Target, a TIGR03067 domain-containing protein from Planctomycetaceae: MLLAALAGLLAISWPLEATETDLTRVTGTWSIDSATVDVHRTDVLPYKNYLVRIDGNIVRIEKPDSGLPVATFGLRLRPGRKLDDPIQFDLYDADNKHVYQGIYRLNGAQLELAVAPFGKTAVDDNRPKDFRPRAGQGITLVRLHWVRG

Starting binder, a nanobody numbered sequentially along its chain: QVQLVESGGGLVQAGGSLRLSCAASRRLSSNYIIAWFRQAPGKEREFVAKIESRGGTTTYGDSVKGRFTISRDKGKNTVYLQMDSLKPEDTAVYYCAAEAYDDGSPLPSFKTYWGQGTQVTVSS

Predicted starting complex, target first:
Amino acid sequence: MLLAALAGLLAISWPLEATETDLTRVTGTWSIDSATVDVHRTDVLPYKNYLVRIDGNIVRIEKPDSGLPVATFGLRLRPGRKLDDPIQFDLYDADNKHVYQGIYRLNGAQLELAVAPFGKTAVDDNRPKDFRPRAGQGITLVRLHWVRG
Amino acid sequence: QVQLVESGGGLVQAGGSLRLSCAASRRLSSNYIIAWFRQAPGKEREFVAKIESRGGTTTYGDSVKGRFTISRDKGKNTVYLQMDSLKPEDTAVYYCAAEAYDDGSPLPSFKTYWGQGTQVTVSS
Repeated sequence: MLLAALAGLLAISWPLEATETDLTRVTGTWSIDSATVDVHRTDVLPYKNYLVRIDGNIVRIEKPDSGLPVATFGLRLRPGRKLDDPIQFDLYDADNKHVYQGIYRLNGAQLELAVAPFGKTAVDDNRPKDFRPRAGQGITLVRLHWVRG
Repeated sequence: QVQLVESGGGLVQAGGSLRLSCAASRRLSSNYIIAWFRQAPGKEREFVAKIESRGGTTTYGDSVKGRFTISRDKGKNTVYLQMDSLKPEDTAVYYCAAEAYDDGSPLPSFKTYWGQGTQVTVSS
């Protein structure tokens, strides 16, 4: 009884602290600087004036003078499998029908995302391996800068 | 499932005031947005005001800043739009909308709900 209670406390403390620290680093409002699909700079950057707001386990895409977000995703950060691995995340759409697997890195006030096209579940491992442009995979690379907390 | 019901619309003279209410059919969970929109005949729907559950942050459309105030009940089921210094161009159907977490899902899931609207008419 006592040993099981202590083990439960330790397990809860470890995963929550790590996830909370990573989430705190990305929580805030970001502006999109550029996007690239595969190896091509995309003309689909009509979102250059949109804001990406990360708040708790939610990501909202907002355009100026809009009352409601144009898109809202559930956010889950995943612990890295190895020390040097990029931090992993999953985005879930409004009805949890689509999962977008990604990786990110922070460099000061800059955030880079690599996001795969949607899969049926998080177990369909099509997660990007790095931030290099590559043809034929449908991976979107996004660069953002910090706006505010 | 959430249903939104607007009330408080009506006819008012220019310079007057009205208070609209938006009541949700159940308590919304944390991290929701409730917003007011309006649509006059022949015009596109226009953002009026919103309030966010986190932080209580309020945002207003340029055409209503300084005249309208959005607020919420501490019980979190009702949001109000206080409309002061009304002008004939404020005449429209006012809609309440919410983006809220769907409690029935084990994963994060957000849905948008719309009310049926309430008419506001401002006479000169």

The site spans target strands bearing Arg53, Asp55, Ile58, Arg60, Thr72 and Tyr92, and loops including Ser66 to Pro69 and Ala94 to Asp95. The starting binder meets it with all three CDRs and two framework phenylalanines. Every structure and binding outcome here is computed, not measured.

## Design 1

What does Y32H + I33V do in CDR1?

Result: Predicted binding is greatly reduced, and no reliable pose emerges. Binder Tyr32 only grazes target Arg60, whereas Ile33 rests against Arg60, Leu68 and Pro69. The shorter valine may underfill that space, though histidine could contribute too.

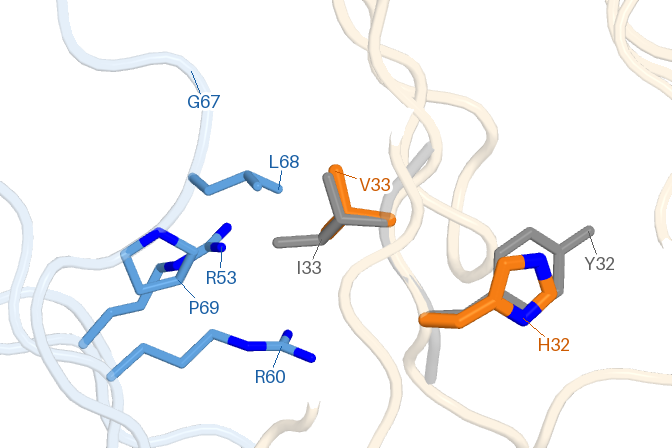
Y32H + I33V overlaid near target Arg60, Leu68 and Pro69, with old side chains gray, new ones orange and target residues blue. Each close-up shows one of several predicted models, with close polar atoms joined by dashes; a bond that most other predictions lack is treated as absent in the text.

## Design 2

How does E99S + L107W fare in CDR3?

Result: It ranks lower, with an uncertain pose. Serine cannot reproduce Glu99's salt bridge to target Arg60, and tryptophan may crowd the spot where Leu107 touches target Tyr92 and Asn96.

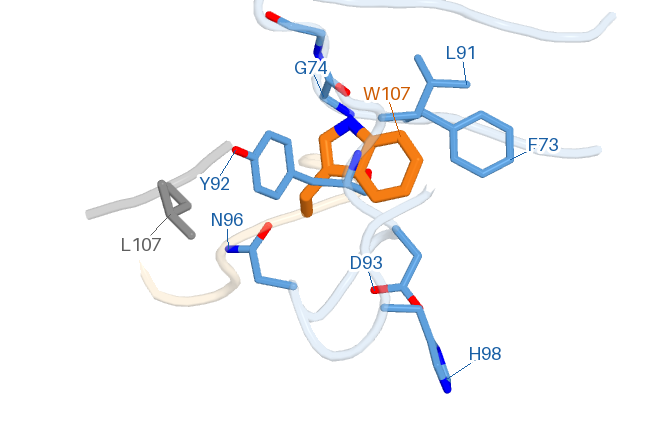
L107W overlaid near target Tyr92 and Asn96.

## Design 3

What follows from N31G + L107Y?

Result: This design is predicted to bind much more tightly and becomes the current lead. In CDR1, Gly31 gives up asparagine's side-chain contacts with target Ile58 and Arg60 but keeps the backbone hydrogen bond to Arg60. In CDR3, Tyr107 still touches target Tyr92, trades Asn96 for Val99 and Thr121, and hydrogen bonds to the Lys120 backbone.

A ring with a polar tip plausibly suits this mixed surface. However, binder Arg54 also gains hydrogen bonds to target Asp55 and Asn57, and neither replacement is tested alone.

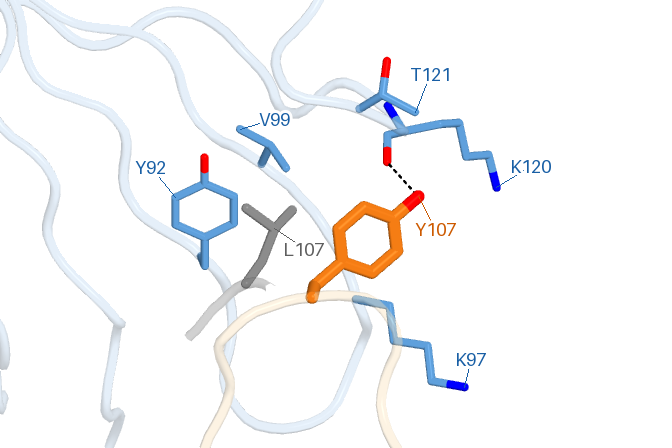
L107Y overlaid among target Tyr92, Val99, Lys120 and Thr121.

## Design 4

How does I33E + P108I compare with the current lead?

Result: It is far inferior by the score and cannot be placed confidently. Binder Ile33 lies against target Arg60 and Pro69, where glutamate might pair with the arginine but would put charge on a nonpolar contact. Replacing Pro108, beside target Tyr92, may also loosen CDR3.

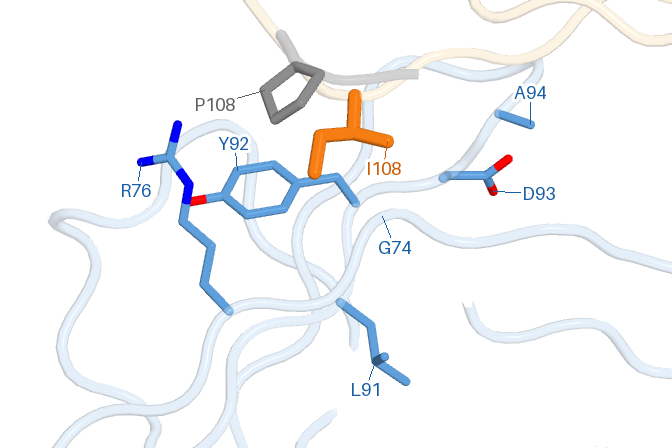
P108I overlaid near target Tyr92 and Ala94.

## Design 5

What happens with A35L + K50N?

Result: The design ranks far lower, with no dependable pose. In CDR2, Lys50 lies along target Gly67 and hydrogen bonds to its backbone, which asparagine may be too short to reach. In CDR1, Ala35 just brushes target Leu68, but there may be little room for leucine.

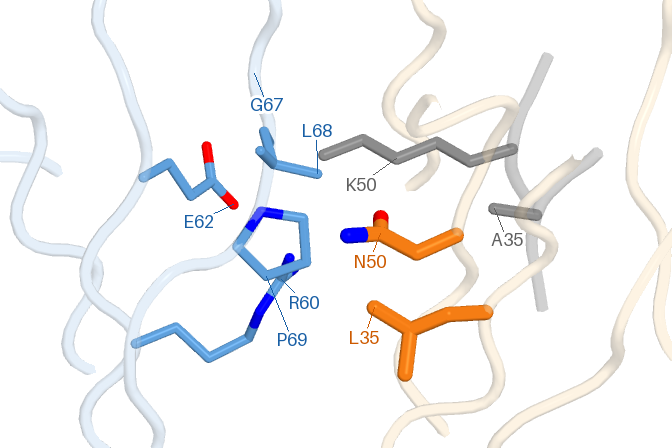
A35L + K50N near target Gly67 and Leu68.

## Design 6

What is the effect of G31D + R54Y?

Result: Much weaker binding is predicted, and the pose is unresolved. In CDR2, Arg54 forms a salt bridge with target Asp55, hydrogen bonds to Asn57 and touches Ile58. Tyrosine cannot supply that charge, a plausible cost alongside any effect of Asp31 near target Arg60.

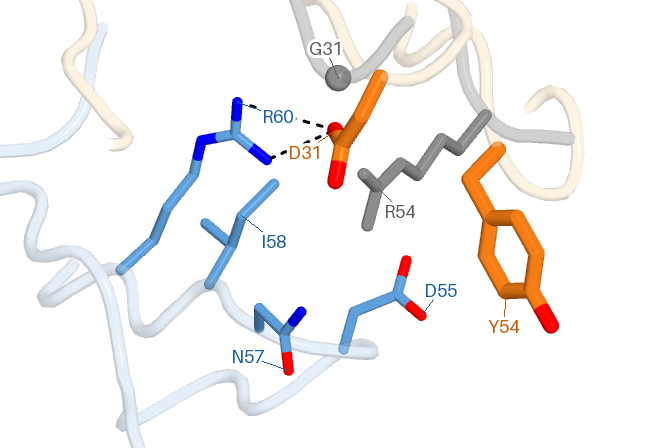
G31D + R54Y near target Asp55, Asn57, Ile58 and Arg60.

## Design 7

Where does S109V + K111Y rank?

Result: It ranks far below the current lead, without a trustworthy pose. Binder Ser109 sits against target Ala94, and Lys111 skims Ala94 and Asp95. A branched side chain and an aromatic ring may be awkward beside this loop, though such light contacts explain little.

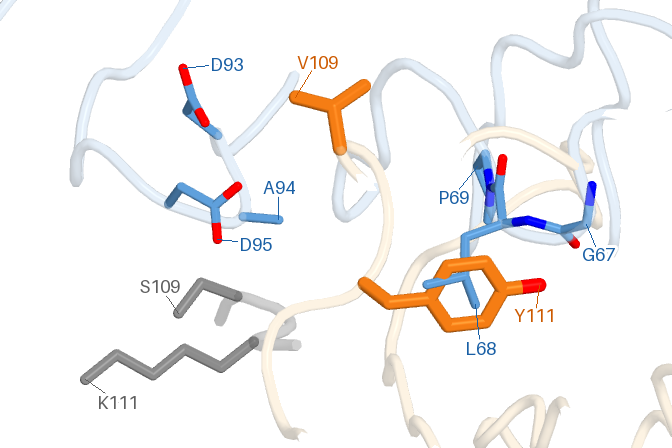
S109V + K111Y overlaid near target Ala94 and Asp95.

## Design 8

How does P108H + F110L affect CDR3?

Result: Predicted binding is sharply reduced, and placement is uncertain. Binder Phe110 covers target Ile58 and Thr72, a patch that leucine may fill less well. Histidine also removes the rigid proline next to target Tyr92.

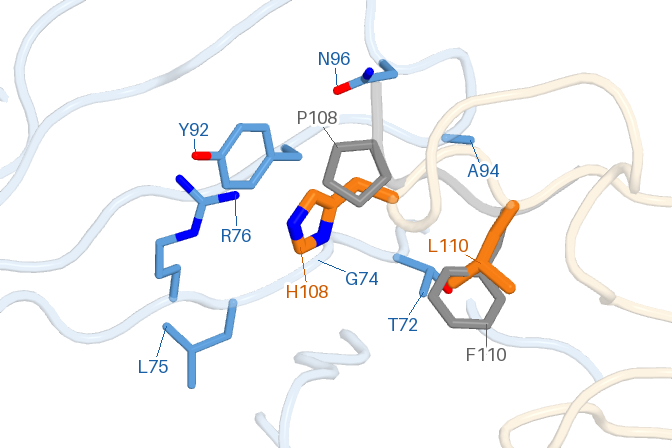
P108H + F110L near target Thr72, Tyr92 and Ala94.

## Design 9

What do the glutamines of K50Q + P108Q do?

Result: The design is far inferior by the score and has no convincing pose. Glutamine can hydrogen bond, but it lacks Lys50's reach toward target Gly67 and Pro108's ring against target Tyr92. Either loss could matter.

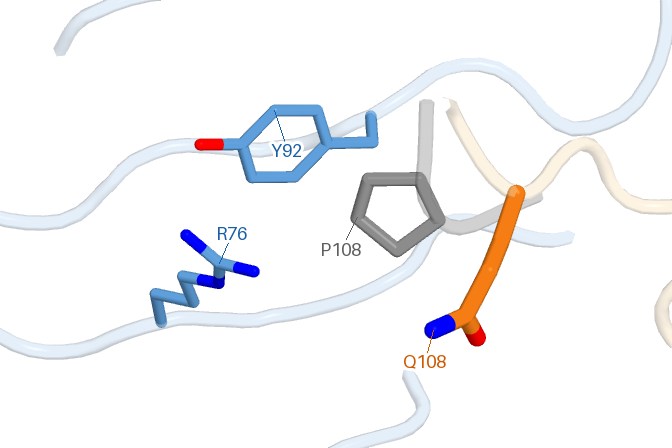
P108Q overlaid near target Arg76 and Tyr92.

## Design 10

What if G31D + E99Q moves a negative charge from CDR3 to CDR1?

Result: It is predicted to bind more weakly. Binder Asp31 gains a salt bridge with target Arg60 and touches Ile58, but the backbone hydrogen bond at 31 disappears. Gln99 keeps its contact with target Pro69 and its hydrogen bond to Thr72 while losing Arg60. How Arg60 is held may matter more than simply offering it a charge.

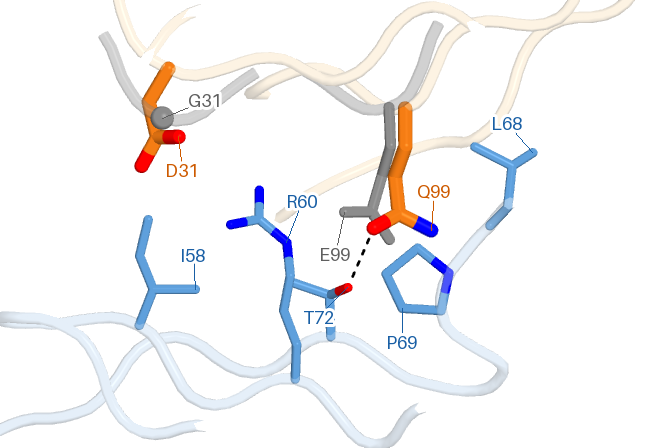
G31D + E99Q near target Ile58, Arg60, Pro69 and Thr72.

## Design 11

What comes of E99N + P106D?

Result: Predicted binding is improved, making this the current lead. Binder Asn99 exchanges the salt bridge for a hydrogen bond to target Arg60, still bonding to Thr72 and touching Pro69. A short amide evidently can link both polar partners. Position 106 has no stable target contact before or after.

Binder Tyr107 gains contacts with target Ala94, Lys97 and His98, while Lys50 loses its hydrogen bond to target Gly67. CDR3 may be settling differently, through either replacement.

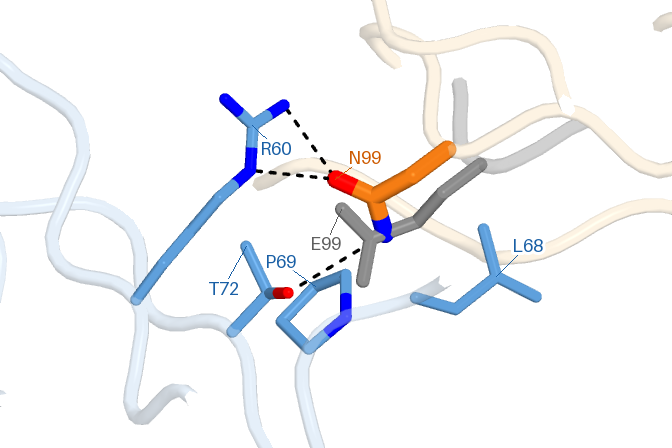
E99N near target Arg60, Pro69 and Thr72.

## Design 12

How does P108W + K111N fare?

Result: It ranks far lower. Where Pro108 meets target Tyr92, tryptophan instead lies against Asn57 and Gly74. Asn111 gives up lysine's contact with target Ala94 and only brushes Asp95. Binder Tyr107 loses Ala94 and Lys97, suggesting a displaced CDR3, and Lys50 comes near the like charge of target Arg53 despite gaining a salt bridge with Glu62.

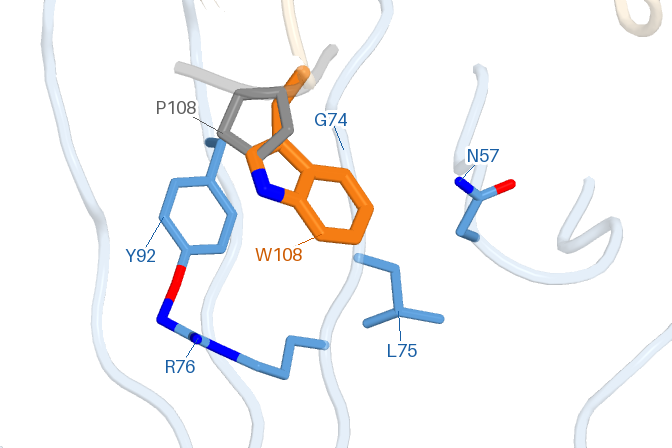
P108W near target Asn57, Gly74 and Tyr92.

## Design 13

What does D103P + S109G do to CDR3?

Result: This design is superior by the score and becomes the current lead. Position 103 makes no lasting target contact either way. Gly109 loses serine's hydrogen bonds to the target Gly74 and Tyr92 backbones and only skims Ala94. Binder Lys111 gains contact with target Asp95, but Tyr107 loses His98, Val99 and a hydrogen bond to Lys97.

These contacts do not explain the gain. Proline's stiffness or glycine's freedom may favor a better loop shape.

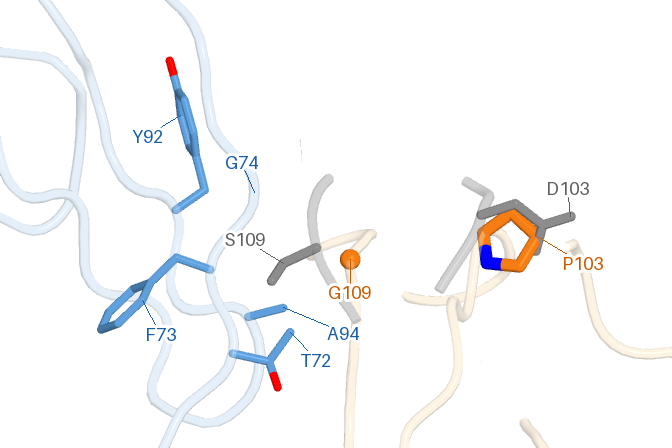
D103P + S109G, with target Gly74, Tyr92 and Ala94.

## Design 14

What happens with the rings of I33W + K111H?

Result: Much weaker binding is predicted, with no settled pose. Tryptophan may be too large where Ile33 meets target Arg60. Histidine is shorter than Lys111 and mostly neutral, so it may suit target Ala94 and acidic Asp95 less well.

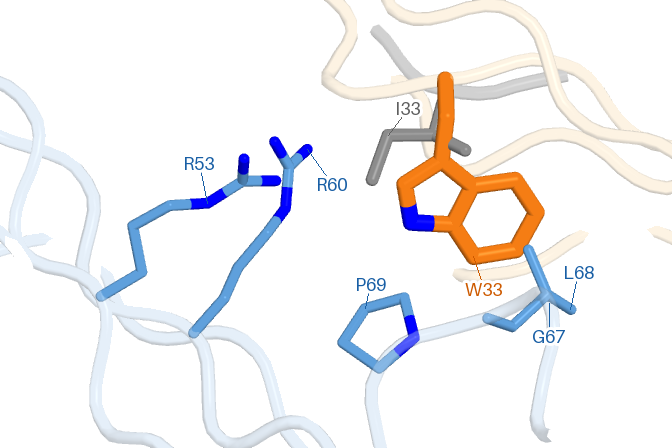
I33W overlaid near target Arg60, Leu68 and Pro69.

## Design 15

How does K50T + A97M compare?

Result: It is far inferior by the score, and its pose is unreliable. Binder Lys50 touches target Gly67, and Ala97, at the base of CDR3, touches target Leu68. Threonine may leave a gap against this loop, while methionine may crowd it.

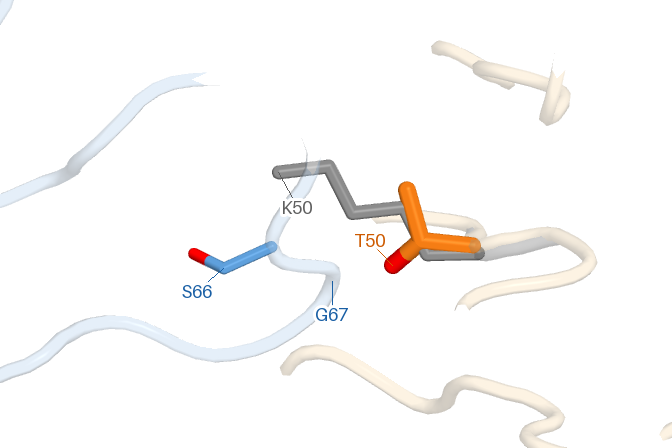
K50T overlaid near target Ser66 and Gly67.

## Design 16

What if K50V + K111I exchanges two lysines for nonpolar residues?

Result: Predicted binding is greatly reduced, and no clear pose is found. The lysines lie against target Gly67 and against Ala94 and Asp95, respectively. Short, branched side chains offer neither their reach nor their charge, which may suit these polar loop edges poorly.

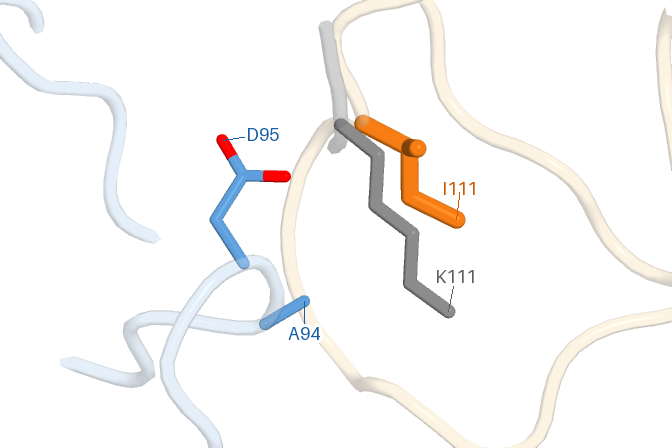
K111I overlaid near target Ala94 and Asp95.

## Design 17

What is the effect of I33D + G109Y?

Result: The design ranks far lower and cannot be positioned with confidence. Aspartate offers target Arg60 an opposite charge but removes Ile33's nonpolar surface. Tyrosine adds considerable bulk where Gly109 passes target Ala94, and restricts the backbone.

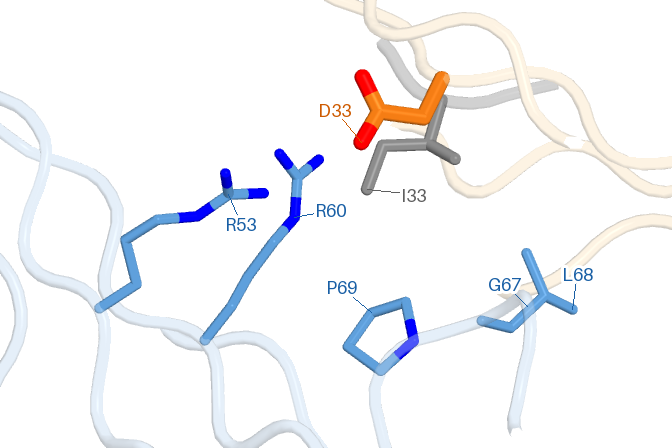
I33D overlaid near target Arg60, Leu68 and Pro69.

## Design 18

Where does R54N + N99T stand?

Result: It is predicted to bind far more weakly, with a doubtful pose. Asparagine at 54 cannot keep the salt bridge to target Asp55. Threonine at 99 may be too short to hydrogen bond to both target Arg60 and Thr72, as Asn99 does.

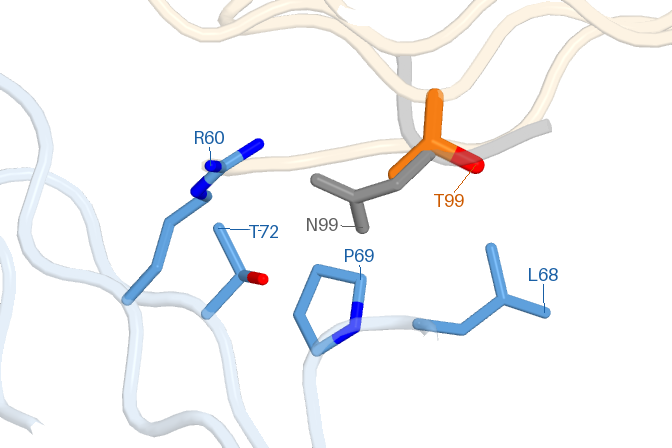
N99T near target Arg60, Pro69 and Thr72.

## The overall best

Design 13 ranks highest, far above the start, with a confidently modeled interface. It carries N31G + E99N + D103P + P106D + L107Y + S109G.

Its sequence: QVQLVESGGGLVQAGGSLRLSCAASRRLSSGYIIAWFRQAPGKEREFVAKIESRGGTTTYGDSVKGRFTISRDKGKNTVYLQMDSLKPEDTAVYYCAANAYDPGSDYPGFKTYWGQGTQVTVSS

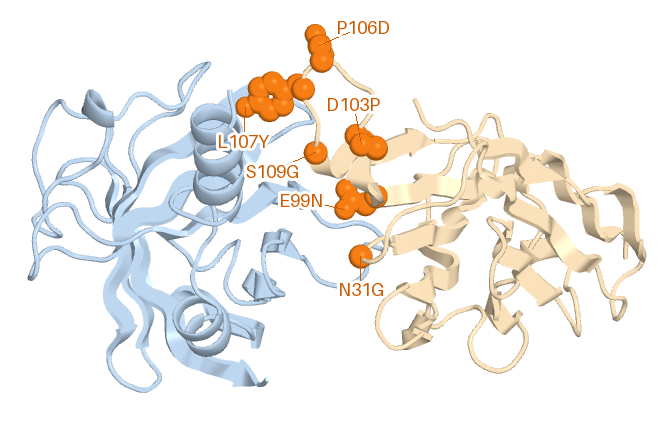
The final complex, target pale blue and binder pale orange, with side chains that differ from the start as orange spheres.

## What this target wants

Replacements come in pairs, so preferences at single positions are inferences. Around target Arg60, the predictions favor a backbone hydrogen bond from binder Gly31, a medium nonpolar side chain in Ile33, and a short amide in Asn99 that also reaches target Thr72. Nearby, binder Glu52 and Arg54 pair with target Arg53 and Asp55.

The target loop from Ser66 to Leu68 rests on binder framework aromatics Phe37, Phe47 and Trp114, along with long Lys50 and small Ala97. In CDR3, the models favor aromatic Phe110 over target Ile58 and Thr72, and Tyr107 against target Ala94 and Lys97, with Asp106 forming a salt bridge to that lysine in the final model. They also favor rigid Pro108, a small residue at 109, and Lys111 beside target Ala94 and Asp95.

The predictions argue against acids or size changes at binder position 33, shorter neutral residues at 50 and 111, losing the charge at 54, replacing Pro108, and adding bulk at 35, 97 or 109.